# Recognition of a GyrI-like protein by a minibinder

The target was a GyrI-like small molecule binding domain-containing protein from Agrobacterium.

Target sequence: MVEDKEIAVLNPGEVVAAAITVRGGFITEAQGLEIAKPALNAWQRQQMMRLPEGHRFEFTDSFVDKPQGEHSVRRELTVVKIDEDKA

Starting minibinder, 94 residues: SEYEIKLEDDVYLKIYEKDGKLYVEFYDKDDGDIIKSITIEELPSNPKNVEYEIDIEISYDGDSLTFTLKIYEYDKDDKDKDDRTLLFSFTYTR

Structure prediction before any mutation:
Amino acid sequence: MVEDKEIAVLNPGEVVAAAITVRGGFITEAQGLEIAKPALNAWQRQQMMRLPEGHRFEFTDSFVDKPQGEHSVRRELTVVKIDEDKA
Amino acid sequence: SEYEIKLEDDVYLKIYEKDGKLYVEFYDKDDGDIIKSITIEELPSNPKNVEYEIDIEISYDGDSLTFTLKIYEYDKDDKDKDDRTLLFSFTYTR
């Protein structure tokens, strides 16, 4: 109904990733990171429909600076089970 | 959270996420008016064997400001990214 494409629900331990590259000769590393964060957050939020019941994403960001105003951040999402016995 | 970037003396860029959508706004600092805005409402979901790359390029040569946003997909096993596919492109020039 909402998504009719065959987008499979992820299994625990599976990894999905996206990278954001920000370029501009005047863009600092801090600015590049701040531009990348909302794009990664938007992408991650749109992966939420792929979570199996009782699971959440954990993520790890890899940040690689390149010379001359190019900044890249890659986020990996891992499906982990929620501890329902915890407060 | 939102972040503002000064692009030139009177133009600022605001980029933020809300409800899974990416908002890009250019506004005039002096009067606060939005000069241009774009909303990326739907980012593609990854099949297990692909990754996405979102390229944001911002250039300013003293006269023209250009913002380019492109979304590519590529096979995560393709180390050189030689066969990446362009899924979406947006360019704004002021």

The site combined a target strand, A17 to R23, with the loop bearing F26 and a helical surface from Q31 to R50. The binder's fifth strand paired with the target strand through backbone hydrogen bonds, while its first three strands and nearby loops covered the helical surface.

Binding was never measured; all structures and outcomes here were computed. Each candidate was compared with the template, the best design up to that point.

## S45→A/E53→Y/D55→E

With S45→A/E53→Y/D55→E, the binder was predicted to hold the target about as firmly. Loop residue A45 gained contact with target I7. On the fifth strand, Y53 kept the hydrogen bond to target T21 and added packing against A19 and T21, while E55 preserved the salt bridge to target R23. The added contacts brought no evident benefit, and the template stood.

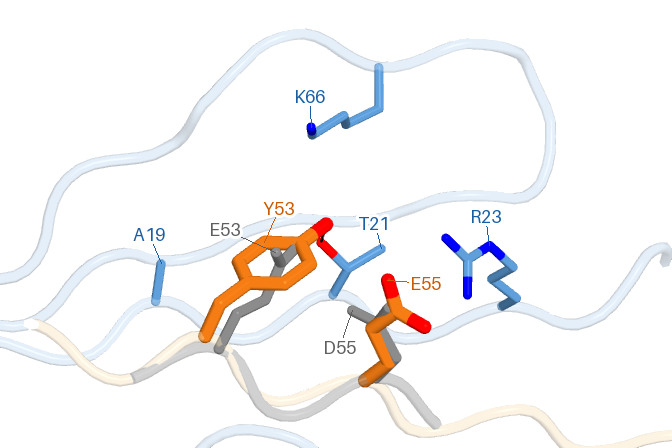
E53→Y/D55→E beside target A19, T21, R23 and K66, with old side chains gray, new ones orange and target residues blue. Only one of the repeated predictions is pictured each time, with dashes for its possible hydrogen bonds; the text counts only contacts that most of the models share.

## L22→N/I54→V

L22→N/I54→V appeared to impair predicted binding severely. Binder L22, on the third strand, had covered target P38 and A39, and I54, on the fifth, had rested against target I20. The candidate could not be placed reliably and was dropped. A polar amide and a shorter side chain may both have weakened hydrophobic packing.

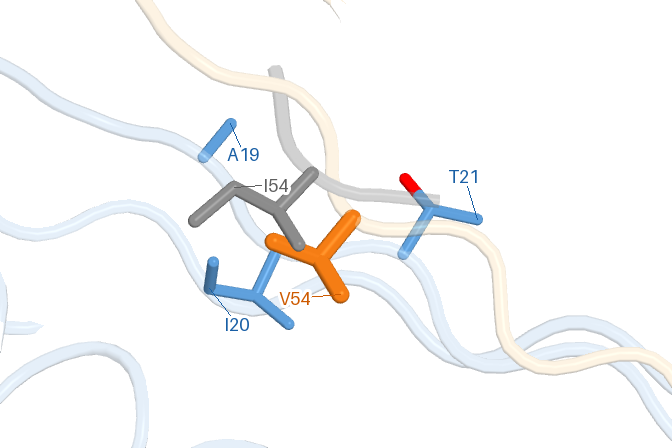
I54→V beside target A19, I20 and T21.

## S45→D/S59→E

Upon S45→D/S59→E, the complex was expected to form about as readily. Loop residue D45 only grazed the target around I7 and Q46, where serine had made no lasting contact, and E59 stayed as marginal to target F26 as its predecessor. These peripheral acids seemed tolerated but were not retained.

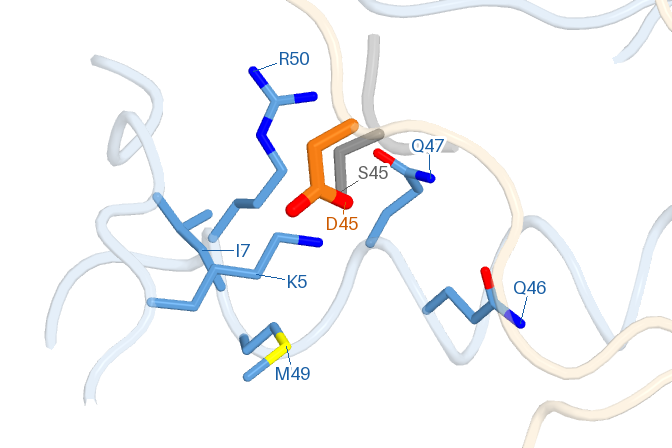
S45→D with target K5, I7, Q46, Q47, M49 and R50.

## E17→K

With E17→K, the modelled binder held the target far less firmly. On the second strand, E17 had lain against target P38, N41 and A42 and formed a salt bridge with R45. Lysine met target Q46 instead, and hydrogen bonds from binder E41 and E53 disappeared. A positive charge near the arginine was plausibly repulsive, and the template kept glutamate.

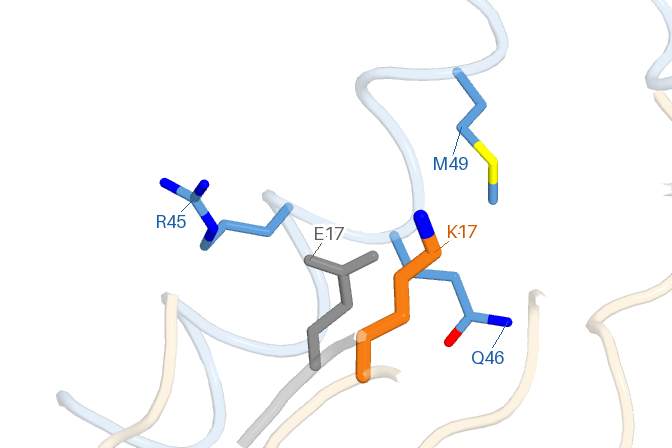
E17→K with target R45, Q46 and M49, the old binder superimposed on the new pose.

## E17→F/D19→E

E17→F/D19→E appeared to weaken computed binding. F17 lay against target A42, R45 and Q46 but could not form the salt bridge, and loop position 19 lost its faint contact with R45. The binder shifted, separating its L7, I15 and L22 from target F26, I35 and P38, respectively. The bulky ring may have fitted poorly; neither change was kept.

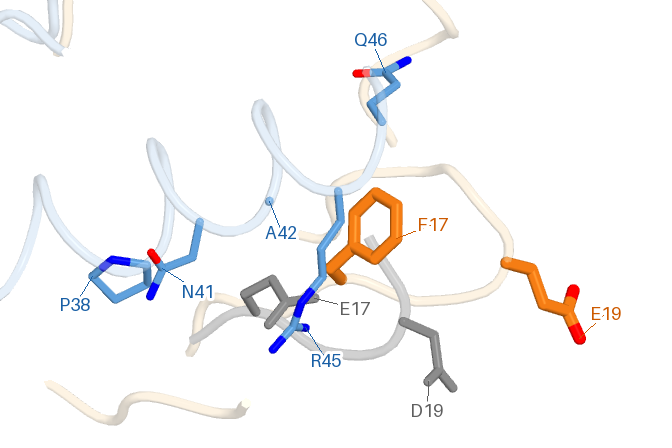
E17→F/D19→E beside target P38, N41, A42, R45 and Q46.

## D19→E

Upon D19→E alone, the complex was predicted to form about as readily. Either acid merely brushed target R45, and binder I56 lost contact with target I35 at no evident cost. This pointed to F17 as the likelier liability in the preceding candidate. The template was unchanged.

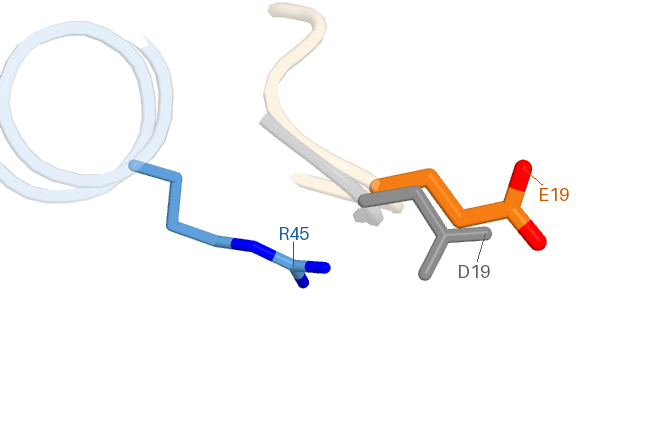
D19→E near target R45.

## E17→L/L43→Q

With E17→L/L43→Q, the binder was expected to hold the target less firmly. L17 touched target A42 and R45 without a salt bridge. Loop residue L43 had packed against target A42 and W43 and bonded through its backbone to Q46, whereas glutamine found no stable partner. Either change could have been responsible, and both were discarded.

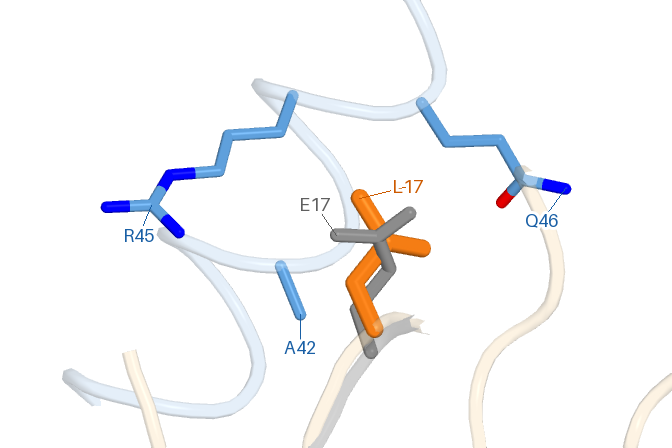
E17→L with target A42, R45 and Q46, the old binder superimposed on the new pose.

## I54→H

I54→H appeared to impair modelled binding. Histidine kept the backbone bond to target A19 but lost that to T21 and the packing against I20. Nearby binder I56 exchanged target V22 and I35 for I20. A polar ring probably suited this hydrophobic seam poorly, and isoleucine stayed.

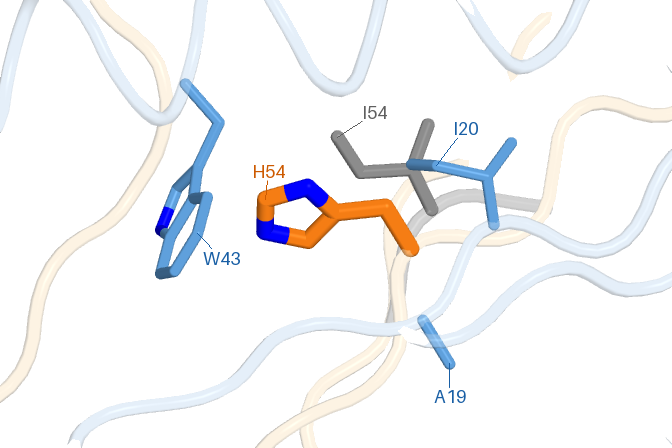
I54→H beside target A19, I20 and W43.

## L22→F

Upon L22→F, the computed complex formed about as readily. Phenylalanine covered target P38 and A39 as leucine had, suggesting that this nonpolar patch accepted a larger group without rewarding it. The template kept leucine.

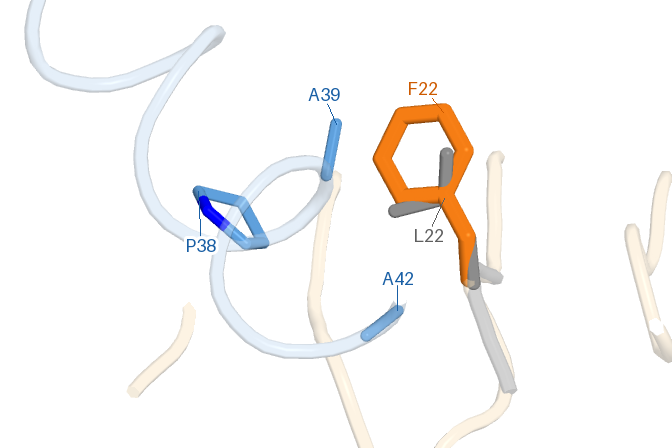
L22→F beside target P38, A39 and A42.

## L22→V/E53→F

With L22→V/E53→F, the binder was predicted to hold the target less firmly. V22 scarcely reached target P38 and A39, while F53 packed against target T21 without the former hydrogen bond. Since an aromatic residue had been tolerated at binder position 53, valine's short reach was the likelier cause, though it was not tested alone. The candidate was set aside.

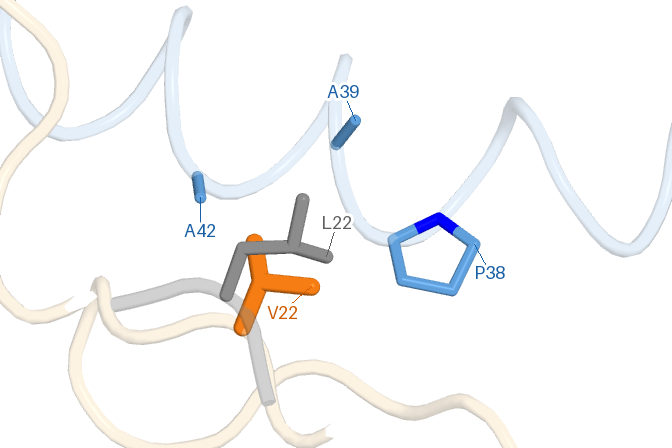
L22→V beside target P38, A39 and A42.

## L43→F

L43→F appeared to have little effect on predicted binding. The ring preserved leucine's contacts with target A42 and W43 and added packing against Q46, while binder E53 lost its hydrogen bond to target T21. Extra bulk in this loop offered no clear advantage and was not adopted.

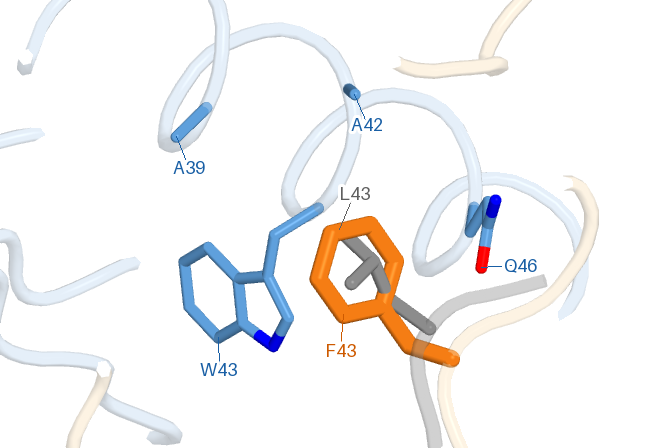
L43→F beside target A39, A42, W43 and Q46.

## K36→I/P47→A/D55→E

Upon K36→I/P47→A/D55→E, the complex was expected to form more readily. Position 36, on the fourth strand, remained out of contact, loop residue A47 just reached target R50, and E55 maintained the salt bridge to target R23.

The binder shifted, however. Its K48 and V50 gained backbone bonds to target A17, and its N49 hydrogen-bonded to target R74 as the salt bridge from E51 disappeared. Removing proline may have freed the loop to pair with the target strand, but no change was isolated. This candidate became the template.

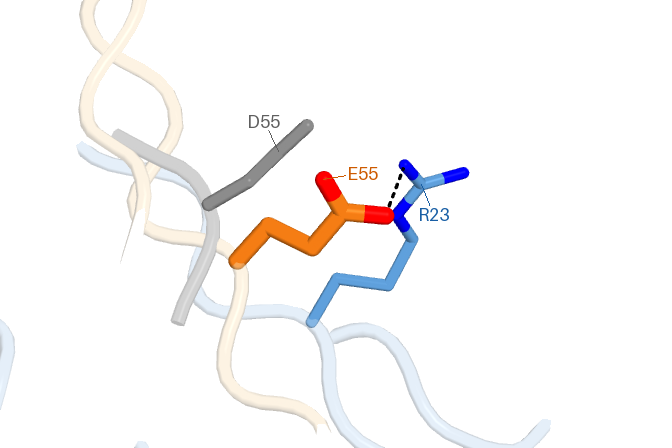
D55→E with target R23, the old binder superimposed on the new pose.

## V50→I

With V50→I, the modelled binder held the target less firmly. Near the start of the fifth strand, V50 had bonded to the backbone of target A17 and A19 and packed against A18 and W43. Isoleucine made no lasting contact, so its extra methylene was perhaps hard to accommodate on this template. Valine stayed.

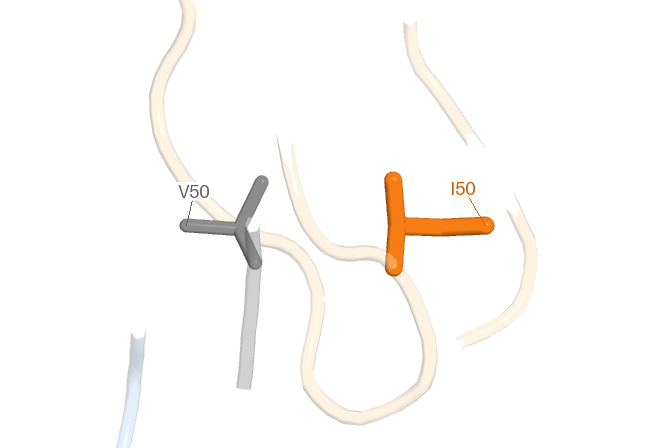
V50→I, with the old binder superimposed on the new pose.

## L43→K

L43→K appeared to improve computed binding. Lysine gave up leucine's contacts with target A39, W43 and Q46, and the binder moved again. The bonds from its K48 and V50 to target A17 disappeared, while its E51 regained the salt bridge to target R74 and its Y52 met target V16. These exchanges did not clearly explain the gain. The candidate became the template.

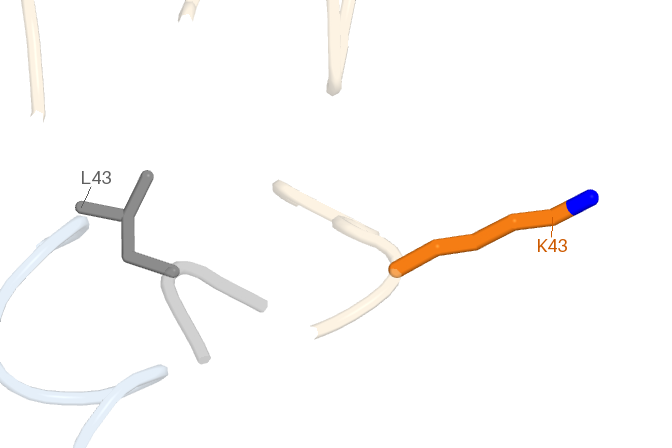
L43→K, with the old binder superimposed on the new pose.

## Y3→A/E17→I/E55→K

Upon Y3→A/E17→I/E55→K, the complex was predicted to form far less readily. On the first strand, A3 still touched target E34 and also met I35, while I17 retained glutamate's contacts with target P38, N41 and A42. K55 lost the salt bridge to target R23, although binder E57 formed one instead. Charge reversal beside the arginine was a plausible cause, but the other changes may have contributed. None was kept.

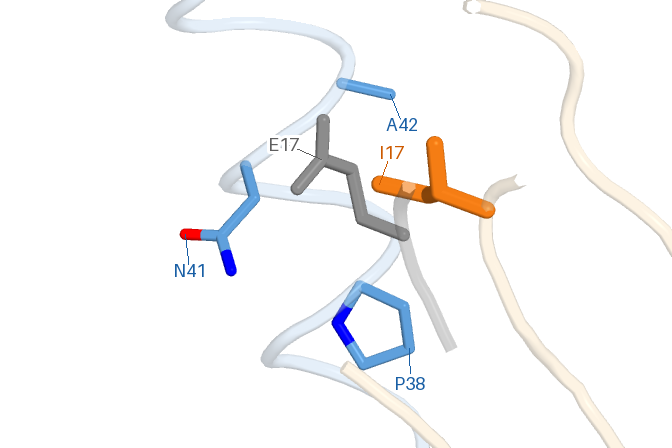
E17→I beside target P38, N41 and A42.

## S1→R/Y52→S/I58→Q

With S1→R/Y52→S/I58→Q, the binder was expected to hold the target far less firmly. Its terminal residue stayed out of contact. Serine kept the backbone bonds of Y52 but lost its packing against target V16, A18 and W43 and its hydrogen bond to R50. Binder Q58 likewise stayed paired but lost target F26. Backbone pairing seemed insufficient without side-chain packing, and the template stood.

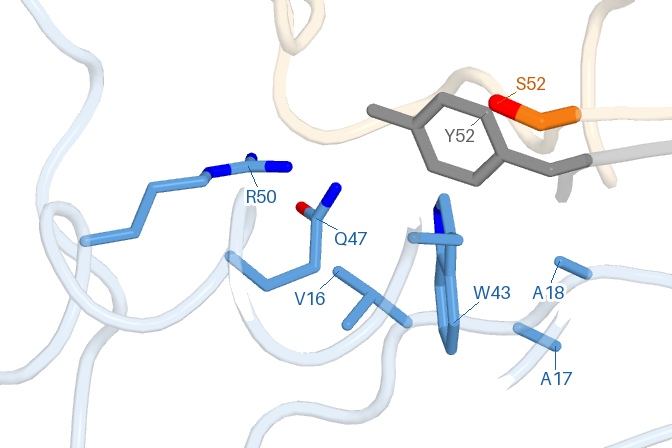
Y52→S with target V16, A17, A18, W43, Q47 and R50.

## Y16→F/I54→M/I56→K

Y16→F/I54→M/I56→K appeared to impair modelled binding severely, leaving no reliable placement. Second-strand Y16 had only skimmed target P38, whereas I54 had packed against target I20 and W43, and I56 against target I20, V22 and I35. A charge in that hydrophobic cluster was the most plausible liability, though unproven. The candidate was dropped.

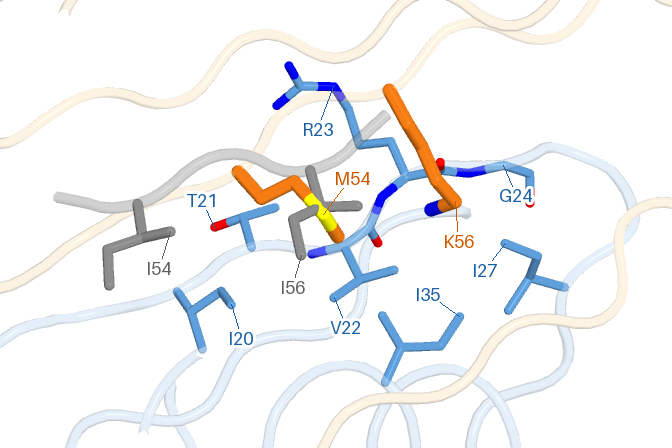
I54→M/I56→K near target I20, V22 and I35, the candidate superimposed on the template's pose.

## E42→L/V50→I

Upon E42→L/V50→I, the computed complex formed more readily. Loop residue L42 packed against target W43, which glutamate had only brushed. I50, at a position previously out of contact, paired with target A17 and A19 and met A18 and W43. The binder shifted, losing the salt bridge to target R74 but gaining loop hydrogen bonds to target A8 and R50.

Because V50→I alone had been unfavorable earlier, its fit probably depended on L42, K43 or both. Both new changes were carried forward.

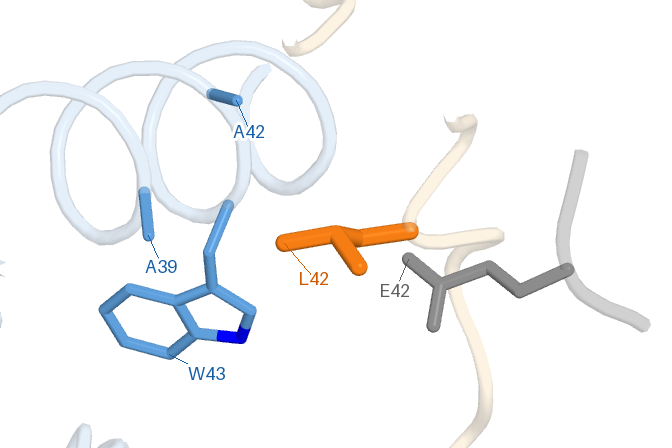
E42→L with target A39, A42 and W43, the old binder superimposed on the new pose.

## K36→I/E42→L/L43→K/P47→A/V50→I/D55→E

These accumulated changes gave the best design, which had a confidently modelled interface and was predicted to bind far better than the starting minibinder.

Final sequence: SEYEIKLEDDVYLKIYEKDGKLYVEFYDKDDGDIIISITIELKPSNAKNIEYEIEIEISYDGDSLTFTLKIYEYDKDDKDKDDRTLLFSFTYTR

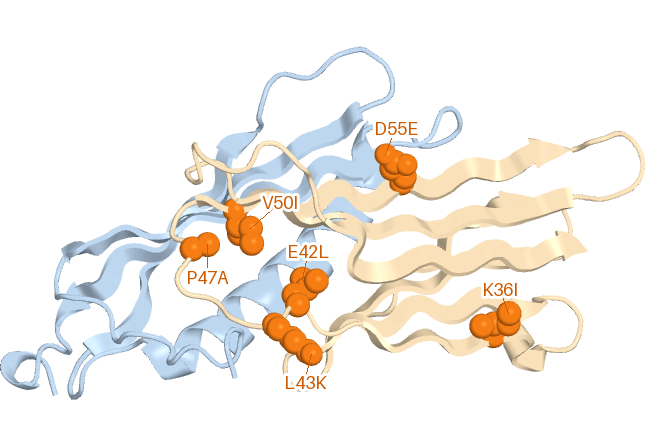
The whole final complex, with the target pale blue, the binder pale orange and side chains differing from the start as orange spheres.

## What the predictions favored

The predictions favored a binder strand paired with target A17 to R23 and backed by large, mostly nonpolar side chains. In the final design, I50 covered target A18 and W43, Y52 target I20 and W43, I54 target I20 and I35, and I56 and I58 the target's F26 loop. The pairing had slid by two residues from the start, so a position's role depended on the pose.

Against the helical surface, the favored binder residues were leucine or phenylalanine at 22 and, together with I50, leucine at 42. Glutamate was preferred at 17: every candidate replacing it fared worse, although its salt bridge to target R45 did not persist. Either acid at binder position 55 suited target R23, and lysine at 43 helped without a lasting contact of its own.

The models argued against lysine at binder position 17 and histidine at 54. On the less direct evidence of combined changes, they also disfavored lysine at 55, small or polar residues at 22 and 52, and polar or charged residues at 56 and 58.